Substitutions in a nanobody against a four helix bundle protein

The target is a four helix bundle protein from Thermogemmatispora.

Target sequence: MVNESDIFFSPASDDAEEWTHRYLRTVRGCIEKMRAVFLYEVDPHEIGIATLQRFEQELRGIHTQLDTNASLKAALKNVDAIITAIQKAKTGIYLAIDLLGMRQTYENRKRLYGEYINIARALSRALDLL

Starting nanobody, numbered sequentially along the chain: QVQLVESGGGLVQAGGSLRLSCAASGRTFSINRMGWFRQAPGKEREFVAAINLDSGRTYYADSVKGRFTISRDNAKNTVYLQMNSLKPEDTAVYYCAARLLIPLLFGLTETIVYWGQGTQVTVSS

Predicted complex (target, then binder):
């Protein structure tokens, strides 16, 4: 006899379509929060290297799922364009990490801001396509 | 990070009806299922009804099928339990529950359940 509470608690009672929709909403929320950090942080050095590394790991997880999950690919119109936008955001993060490790000159600070704008634009592109 | 507020409990005669409400606030975009449980004194909490917020699919315990109806208002992040043909055996504290299904970005899944404070339903003969 099936335990009636299992209907409420167990994820196994969900179908693949419901899981796919929840995953995509999670991805959108993650990217929106990440984008906001790059747009609204007044001091670019308040975004530390550990935070940037965490963002890169999150983007890598999303990329892997989009590459390998057939249900996600089927639910999205242009998954390759989304992956491309995610890759551009990761590239900007790597450049920002490099700049944070450099001497804090006016030019390096200006370049850091430039990379944050590039990252936010790439994340916006991914959101538009999701 | 989700707060649930139940309302609508009270005292009612056998054969009567009550409508419970549960309003969710906070991280509501992660909630994929809401439901009702009940607990009579000295007994374990038992499942009553659930609704999937994405599909609208409903589920009921055998003891309430045909008498209780769960429904939702997604705009208000609220679910309702319409309880008809109430029996003294339905007397309990009724708890709202929200299940958050949080797929992790590498494909793992985290499930979190939040509970309301409960609302008393008393059915007198």

Every verdict on binding comes from a predicted interface, so structures and outcomes alike are computed, not measured.

1. The predicted affinity of N32F+N52I+R57I comes out far behind that of the starting design, our first baseline. In the baseline, N32 in CDR1 hydrogen bonds to target D14 and rests against R22, while N52 in CDR2 hydrogen bonds to target E18. Binder R57 has no steady partner. Hydrophobic side chains cannot make those bonds, which may be why the variant has no reliable placement, though no single substitution can be blamed.

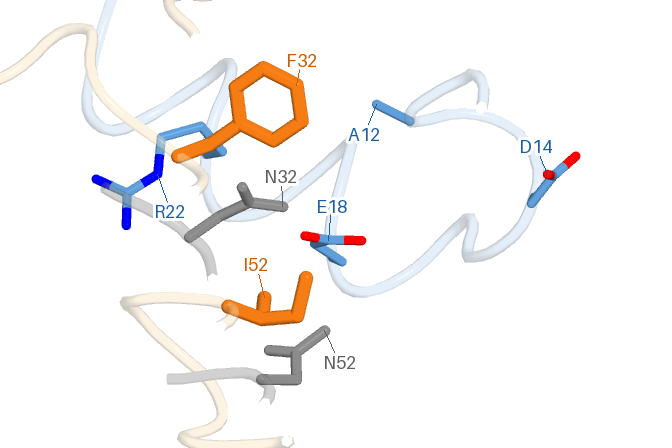
N32F and N52I, old side chains in gray and new in orange, with target A12, D14, E18 and R22 in blue. These views use one predicted model apiece and draw its polar contacts as dashes; some don't hold up in repeat predictions, and the text doesn't count them.

2. The S30W variant is predicted to be a much worse binder than the baseline. S30, in CDR1, makes a backbone hydrogen bond with target R22, and with tryptophan there the complex is poorly defined. A backbone bond could in principle survive the substitution, so I suspect the bulk of the indole.

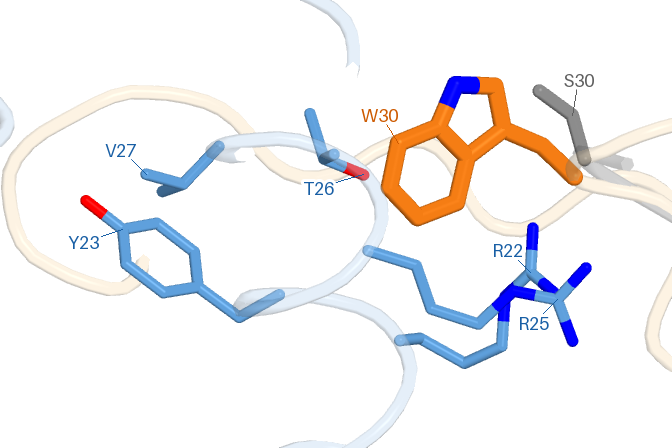
S30W laid onto the baseline pose, with target R22, Y23, R25, T26 and V27.

3. With R33L+D54S+L101I, modelled affinity appears far lower than the baseline's. R33 in CDR1 hydrogen bonds to target S13 and the I7 backbone, lies against F8 and forms a salt bridge with D14. D54 in CDR2 only grazes target R22 and R25, and L101 in CDR3 leans on that same R22. The variant finds no convincing position. Losing the arginine's polar network is the likeliest cause, but it is not isolated here.

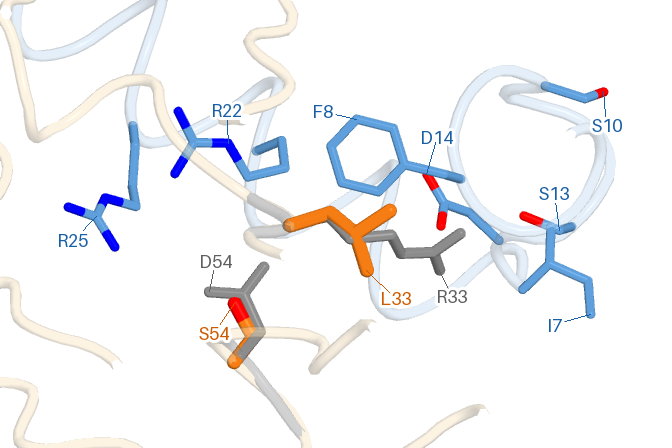
R33L and D54S laid onto the baseline pose, with target residues including I7, F8, S13, D14 and R22.

4. The model estimates that T111R boosts binding. T111, in CDR3, has no lasting contact, whereas arginine reaches target P11 and forms a salt bridge with D14. A long, positive side chain seems well suited to this acidic loop. Binder R33 also gains contact with target S13 and a salt bridge to E18, while framework F47 lets go of target F8. T111R is carried forward as the new baseline.

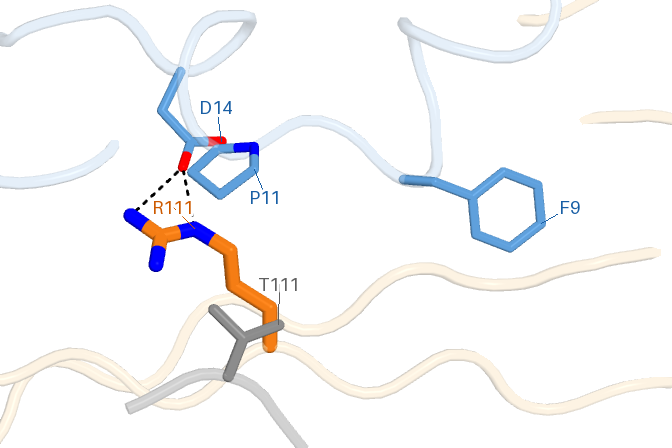
T111R with target F9, P11 and D14.

5. Set against that baseline, D54Y+L101F+L105P comes out far behind in predicted affinity. L105 in CDR3 nestles among target T26, V27, C30, E58 and I62, with a backbone hydrogen bond to Y23. Proline merely brushes target T68, and the binder shifts. Y54 trades a salt bridge with target R22 for contact with E18, H21 and R22, and F101 moves from target D14, E18, W19 and R22 to D15, A16 and W19. I suspect the proline, which constrains the backbone and lacks an amide hydrogen, but the three effects are entangled.

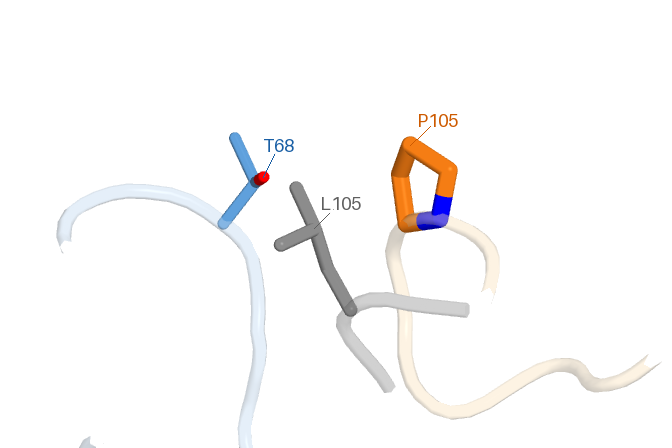
L105P with target T68, the baseline binder laid onto the variant's pose.

6. T109M gives a much worse predicted binder than the baseline. T109 in CDR3 hydrogen bonds to target W19, and with methionine the nanobody cannot be placed with any certainty. The site probably needs the hydroxyl, a small side chain, or both.

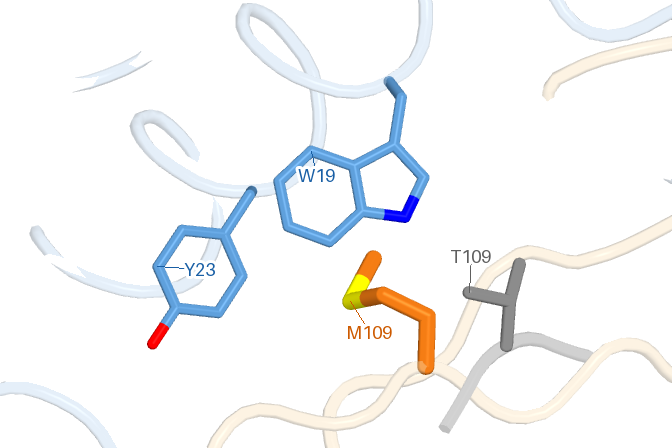
T109M with target W19 and Y23.

7. The computed affinity of R111K looks far lower than the baseline's. Lysine keeps the charge but loses the salt bridge to target D14 and hardly reaches P11. Binder R99 also loses its hydrogen bond to the target S10 backbone, and gains at binder F29 and D54 do not compensate. Charge alone is apparently insufficient, and the reach and broad guanidinium group of arginine may be what counts.

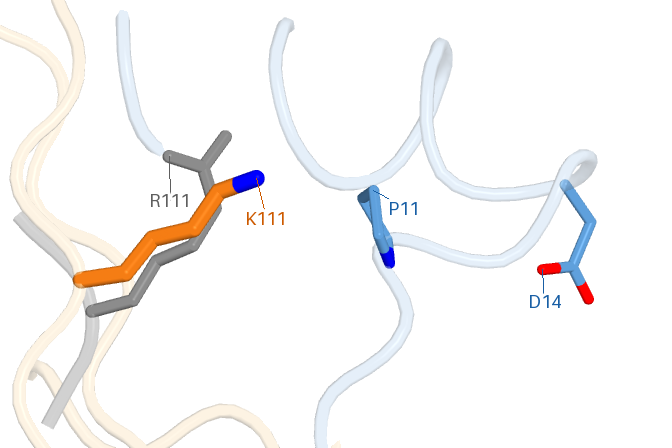
R111K with target P11 and D14.

8. By the model's estimate, F29Y leaves binding about the same. Either ring at this CDR1 position lies against target R25, and the added hydroxyl finds no partner. The baseline keeps F29.

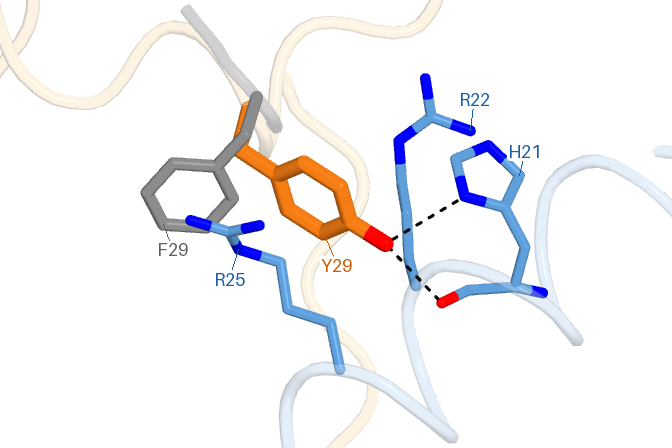
F29Y with target H21, R22 and R25.

9. The predicted affinity of L105S falls far behind the baseline's. Serine retains none of leucine's steady contacts with target Y23, T26, V27, C30, E58 and I62, and neighbouring binder F106 comes away from target G61 and Q65. The leucine looks like a hydrophobic anchor holding this stretch of CDR3 against the helices. That strengthens the suspicion about L105P in variant 5.

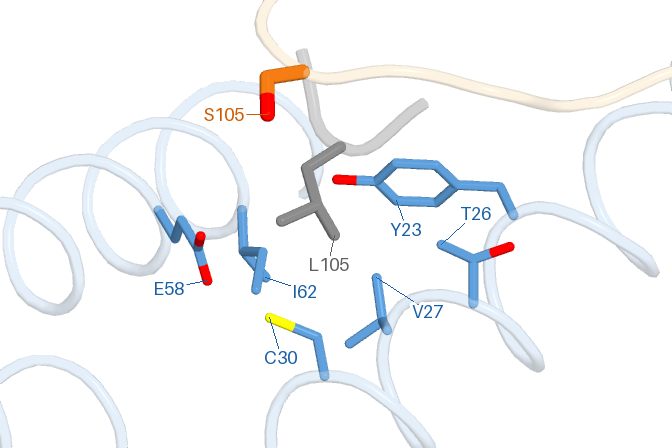
L105S with target Y23, T26, V27, C30, E58 and I62.

10. The R57K variant is predicted to be about as good a binder as the baseline. Neither residue at this CDR2 position engages the target steadily, so there is presumably little to gain or lose, unlike the same exchange at 111. R57 stays.

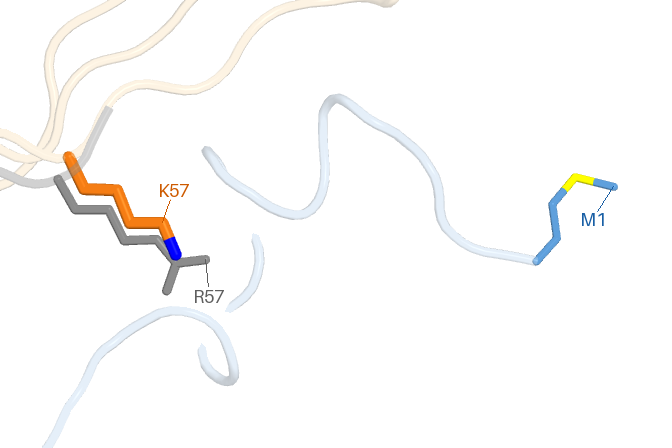
R57K with target M1.

11. For G35L+Y59T+A97D, modelled affinity seems far lower than the baseline's. Y59 in CDR2 covers target I7, while A97 at the base of CDR3 meets target F8, which G35 in CDR1 just skims. The variant has no dependable binding mode. Leucine could crowd F8, aspartate would put a charge beside its ring, and threonine offers I7 less surface. Any of these might be responsible.

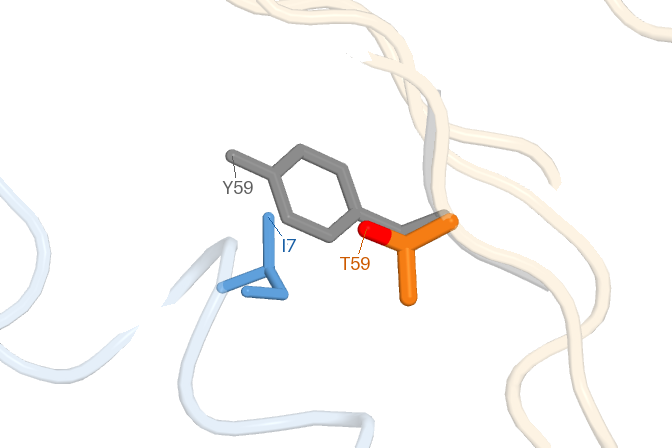
Y59T laid onto the baseline pose, with target I7.

12. The model estimates that F29L+L101W+R111K greatly diminishes binding. L29 replaces packing against target R25 with backbone hydrogen bonds to R22 and R25. W101 touches the same target residues as leucine: D14, E18, W19 and R22. K111 reaches target P11 but again lacks the D14 salt bridge, and binder R33 loses its bridge to target E18. R111K alone is costly enough to account for this, so we learn little about the other two.

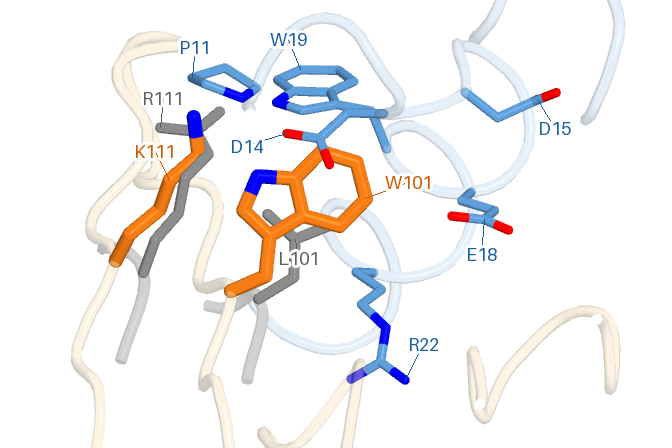
L101W and R111K with target P11, D14, D15, E18, W19 and R22.

13. In computed affinity, A97G+L101Y+P103L comes out far behind the baseline. P103 in CDR3 sits against target W19, R22 and Y23 and makes a backbone hydrogen bond with T26. Its rigid ring may also shape the loop. The variant removes that ring, enlarges residue 101 and deletes the methyl group facing target F8. No trustworthy complex emerges, so the contacts cannot say which matters most.

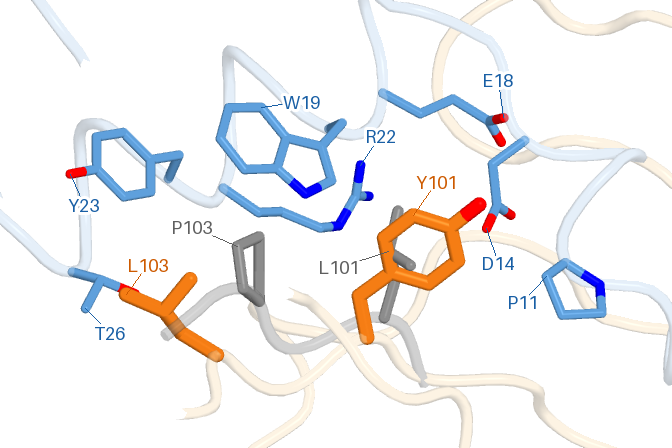
L101Y and P103L laid onto the baseline pose, with target residues including E18, W19, R22, Y23 and T26.

14. N32Y is expected to make a much worse binder than the baseline. In the current baseline N32 hydrogen bonds to target E18, whereas tyrosine finds no stable partner. The nanobody shifts, bringing framework F47 onto target I7 and F8 but costing binder F29 its contact with target R25 and binder R33 some of its hold on target S13. The ring appears unable to stand in for the small amide.

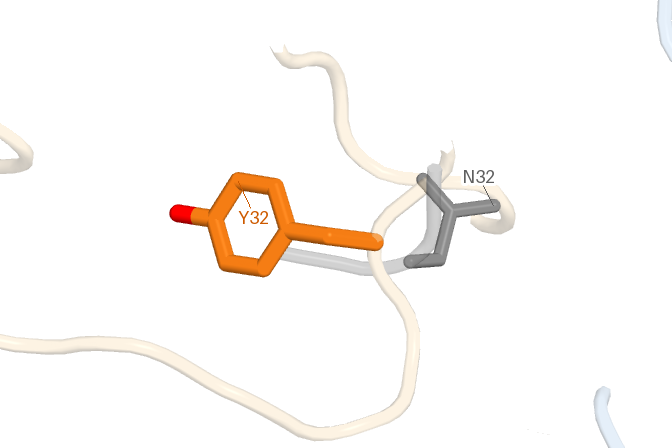
N32Y, with the baseline binder laid onto the variant's pose.

15. The predicted affinity of N32D appears far lower than the baseline's. Aspartate is about the size of asparagine, but it cannot donate the hydrogen bond to target E18 and brings negative charge to an acidic surface. The binder's placement becomes uncertain. Taken with N32Y, this suggests that position 32 needs a compact, neutral hydrogen bond donor.

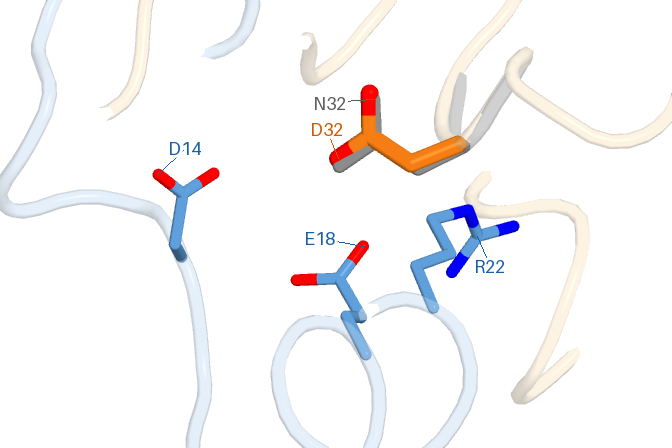
N32D laid onto the baseline pose, with target D14, E18 and R22.

16. According to the model, R33M sharply diminishes binding. The baseline arginine hydrogen bonds to the target backbone at I7 and S13 and to the S13 side chain, and pairs with E18. Methionine preserves much of the length but neither the charge nor the donors, and the variant does not settle convincingly on the target. The guanidinium group seems to be what matters, consistent with variant 3.

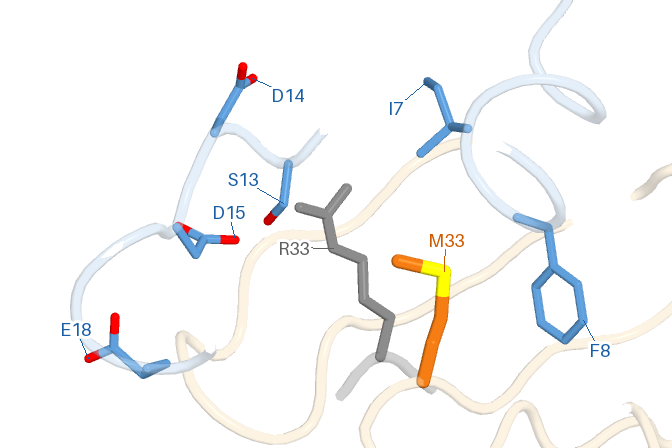
R33M with target I7, F8, S13, D14, D15 and E18.

17. The predicted affinity of D54Y+L101F+F106H comes out ahead of the baseline's. Y54 gives up the salt bridge to target R22, but removes a negative charge near E18 and lies across D15, E17 and E18. F101 keeps leucine's target partners, D14, E18, W19 and R22. H106 in CDR3 retains the backbone hydrogen bond to target Q65 while losing contact with Q57 and G61. Elsewhere, binder F29 gains a backbone bond to target R22, binder R33 and N52 lose their links to target E18, and binder R99 loses its bond to target S10. Relief of repulsion and added aromatic surface may outweigh the losses, though no substitution can take the credit alone. Variant 5 shares D54Y+L101F, which again points to its proline. All three substitutions join the baseline.

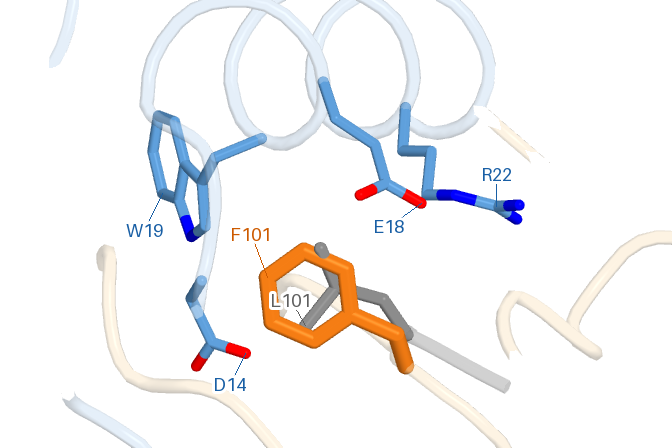
L101F with target D14, E18, W19 and R22.

18. The G35S+Y54L+L104I variant is predicted to be a much worse binder than this baseline. It removes the ring lying over target D15, E17 and E18, and alters binder G35 and L104, which only lightly touch target F8 and Y23, respectively. The resulting complex is too uncertain to interpret. The lost tyrosine may matter, but so may a side chain crowding F8 or a beta-branched residue next to the L105 anchor in CDR3.

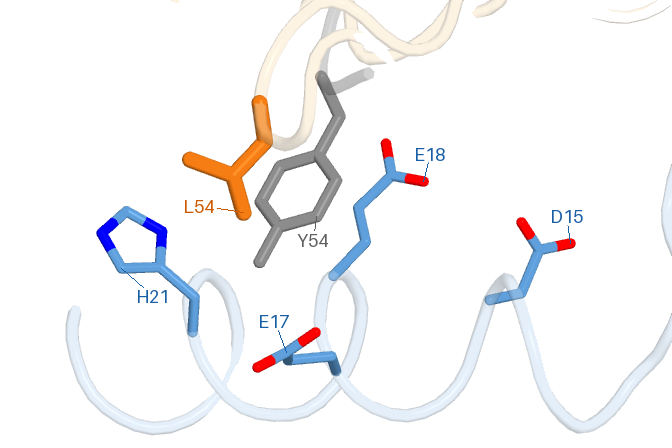
Y54L with target D15, E17, E18 and H21.

The best design overall is variant 17, which carries D54Y+L101F+F106H+T111R. It is predicted to bind far better than the starting nanobody, with moderate confidence in the modelled interface.

Final sequence: QVQLVESGGGLVQAGGSLRLSCAASGRTFSINRMGWFRQAPGKEREFVAAINLYSGRTYYADSVKGRFTISRDNAKNTVYLQMNSLKPEDTAVYYCAARLFIPLLHGLTERIVYWGQGTQVTVSS

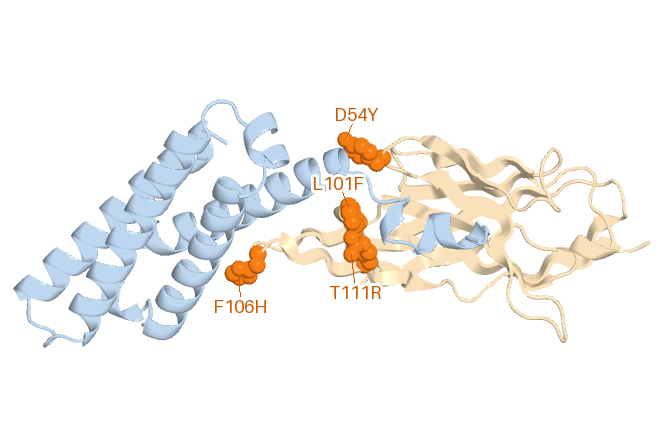
The final complex, with the target in pale blue, the binder in pale orange and the side chains that differ from the start as orange spheres.

Against this target, the predictions favor positive charge and hydrogen bond donors facing the acidic stretch around D14 and E18. In the final design, binder R33, R99 and R111 all form salt bridges with target D14, and binder N32 hydrogen bonds to target E18. Single substitutions support arginine at 33 and 111 and asparagine at 32. They also support leucine at 105, against target V27, C30 and I62, and a small polar threonine at 109, facing target W19.

The favored design also surrounds target F8 and F9 with binder F37, A97, V113 and W115, covers target I7 with binder Y59, and sets binder P103 against target W19, R22 and Y23, although none of these positions is tested alone. Binder Y54, F101 and H106 are favored as a set, and positions 29 and 57 tolerate the conservative exchanges tried.

The predictions argue against an acidic or bulky aromatic residue at binder position 32, a hydrophobic one at 33, tryptophan at 30, methionine at 109, serine and probably proline at 105, and even lysine in place of arginine at 111.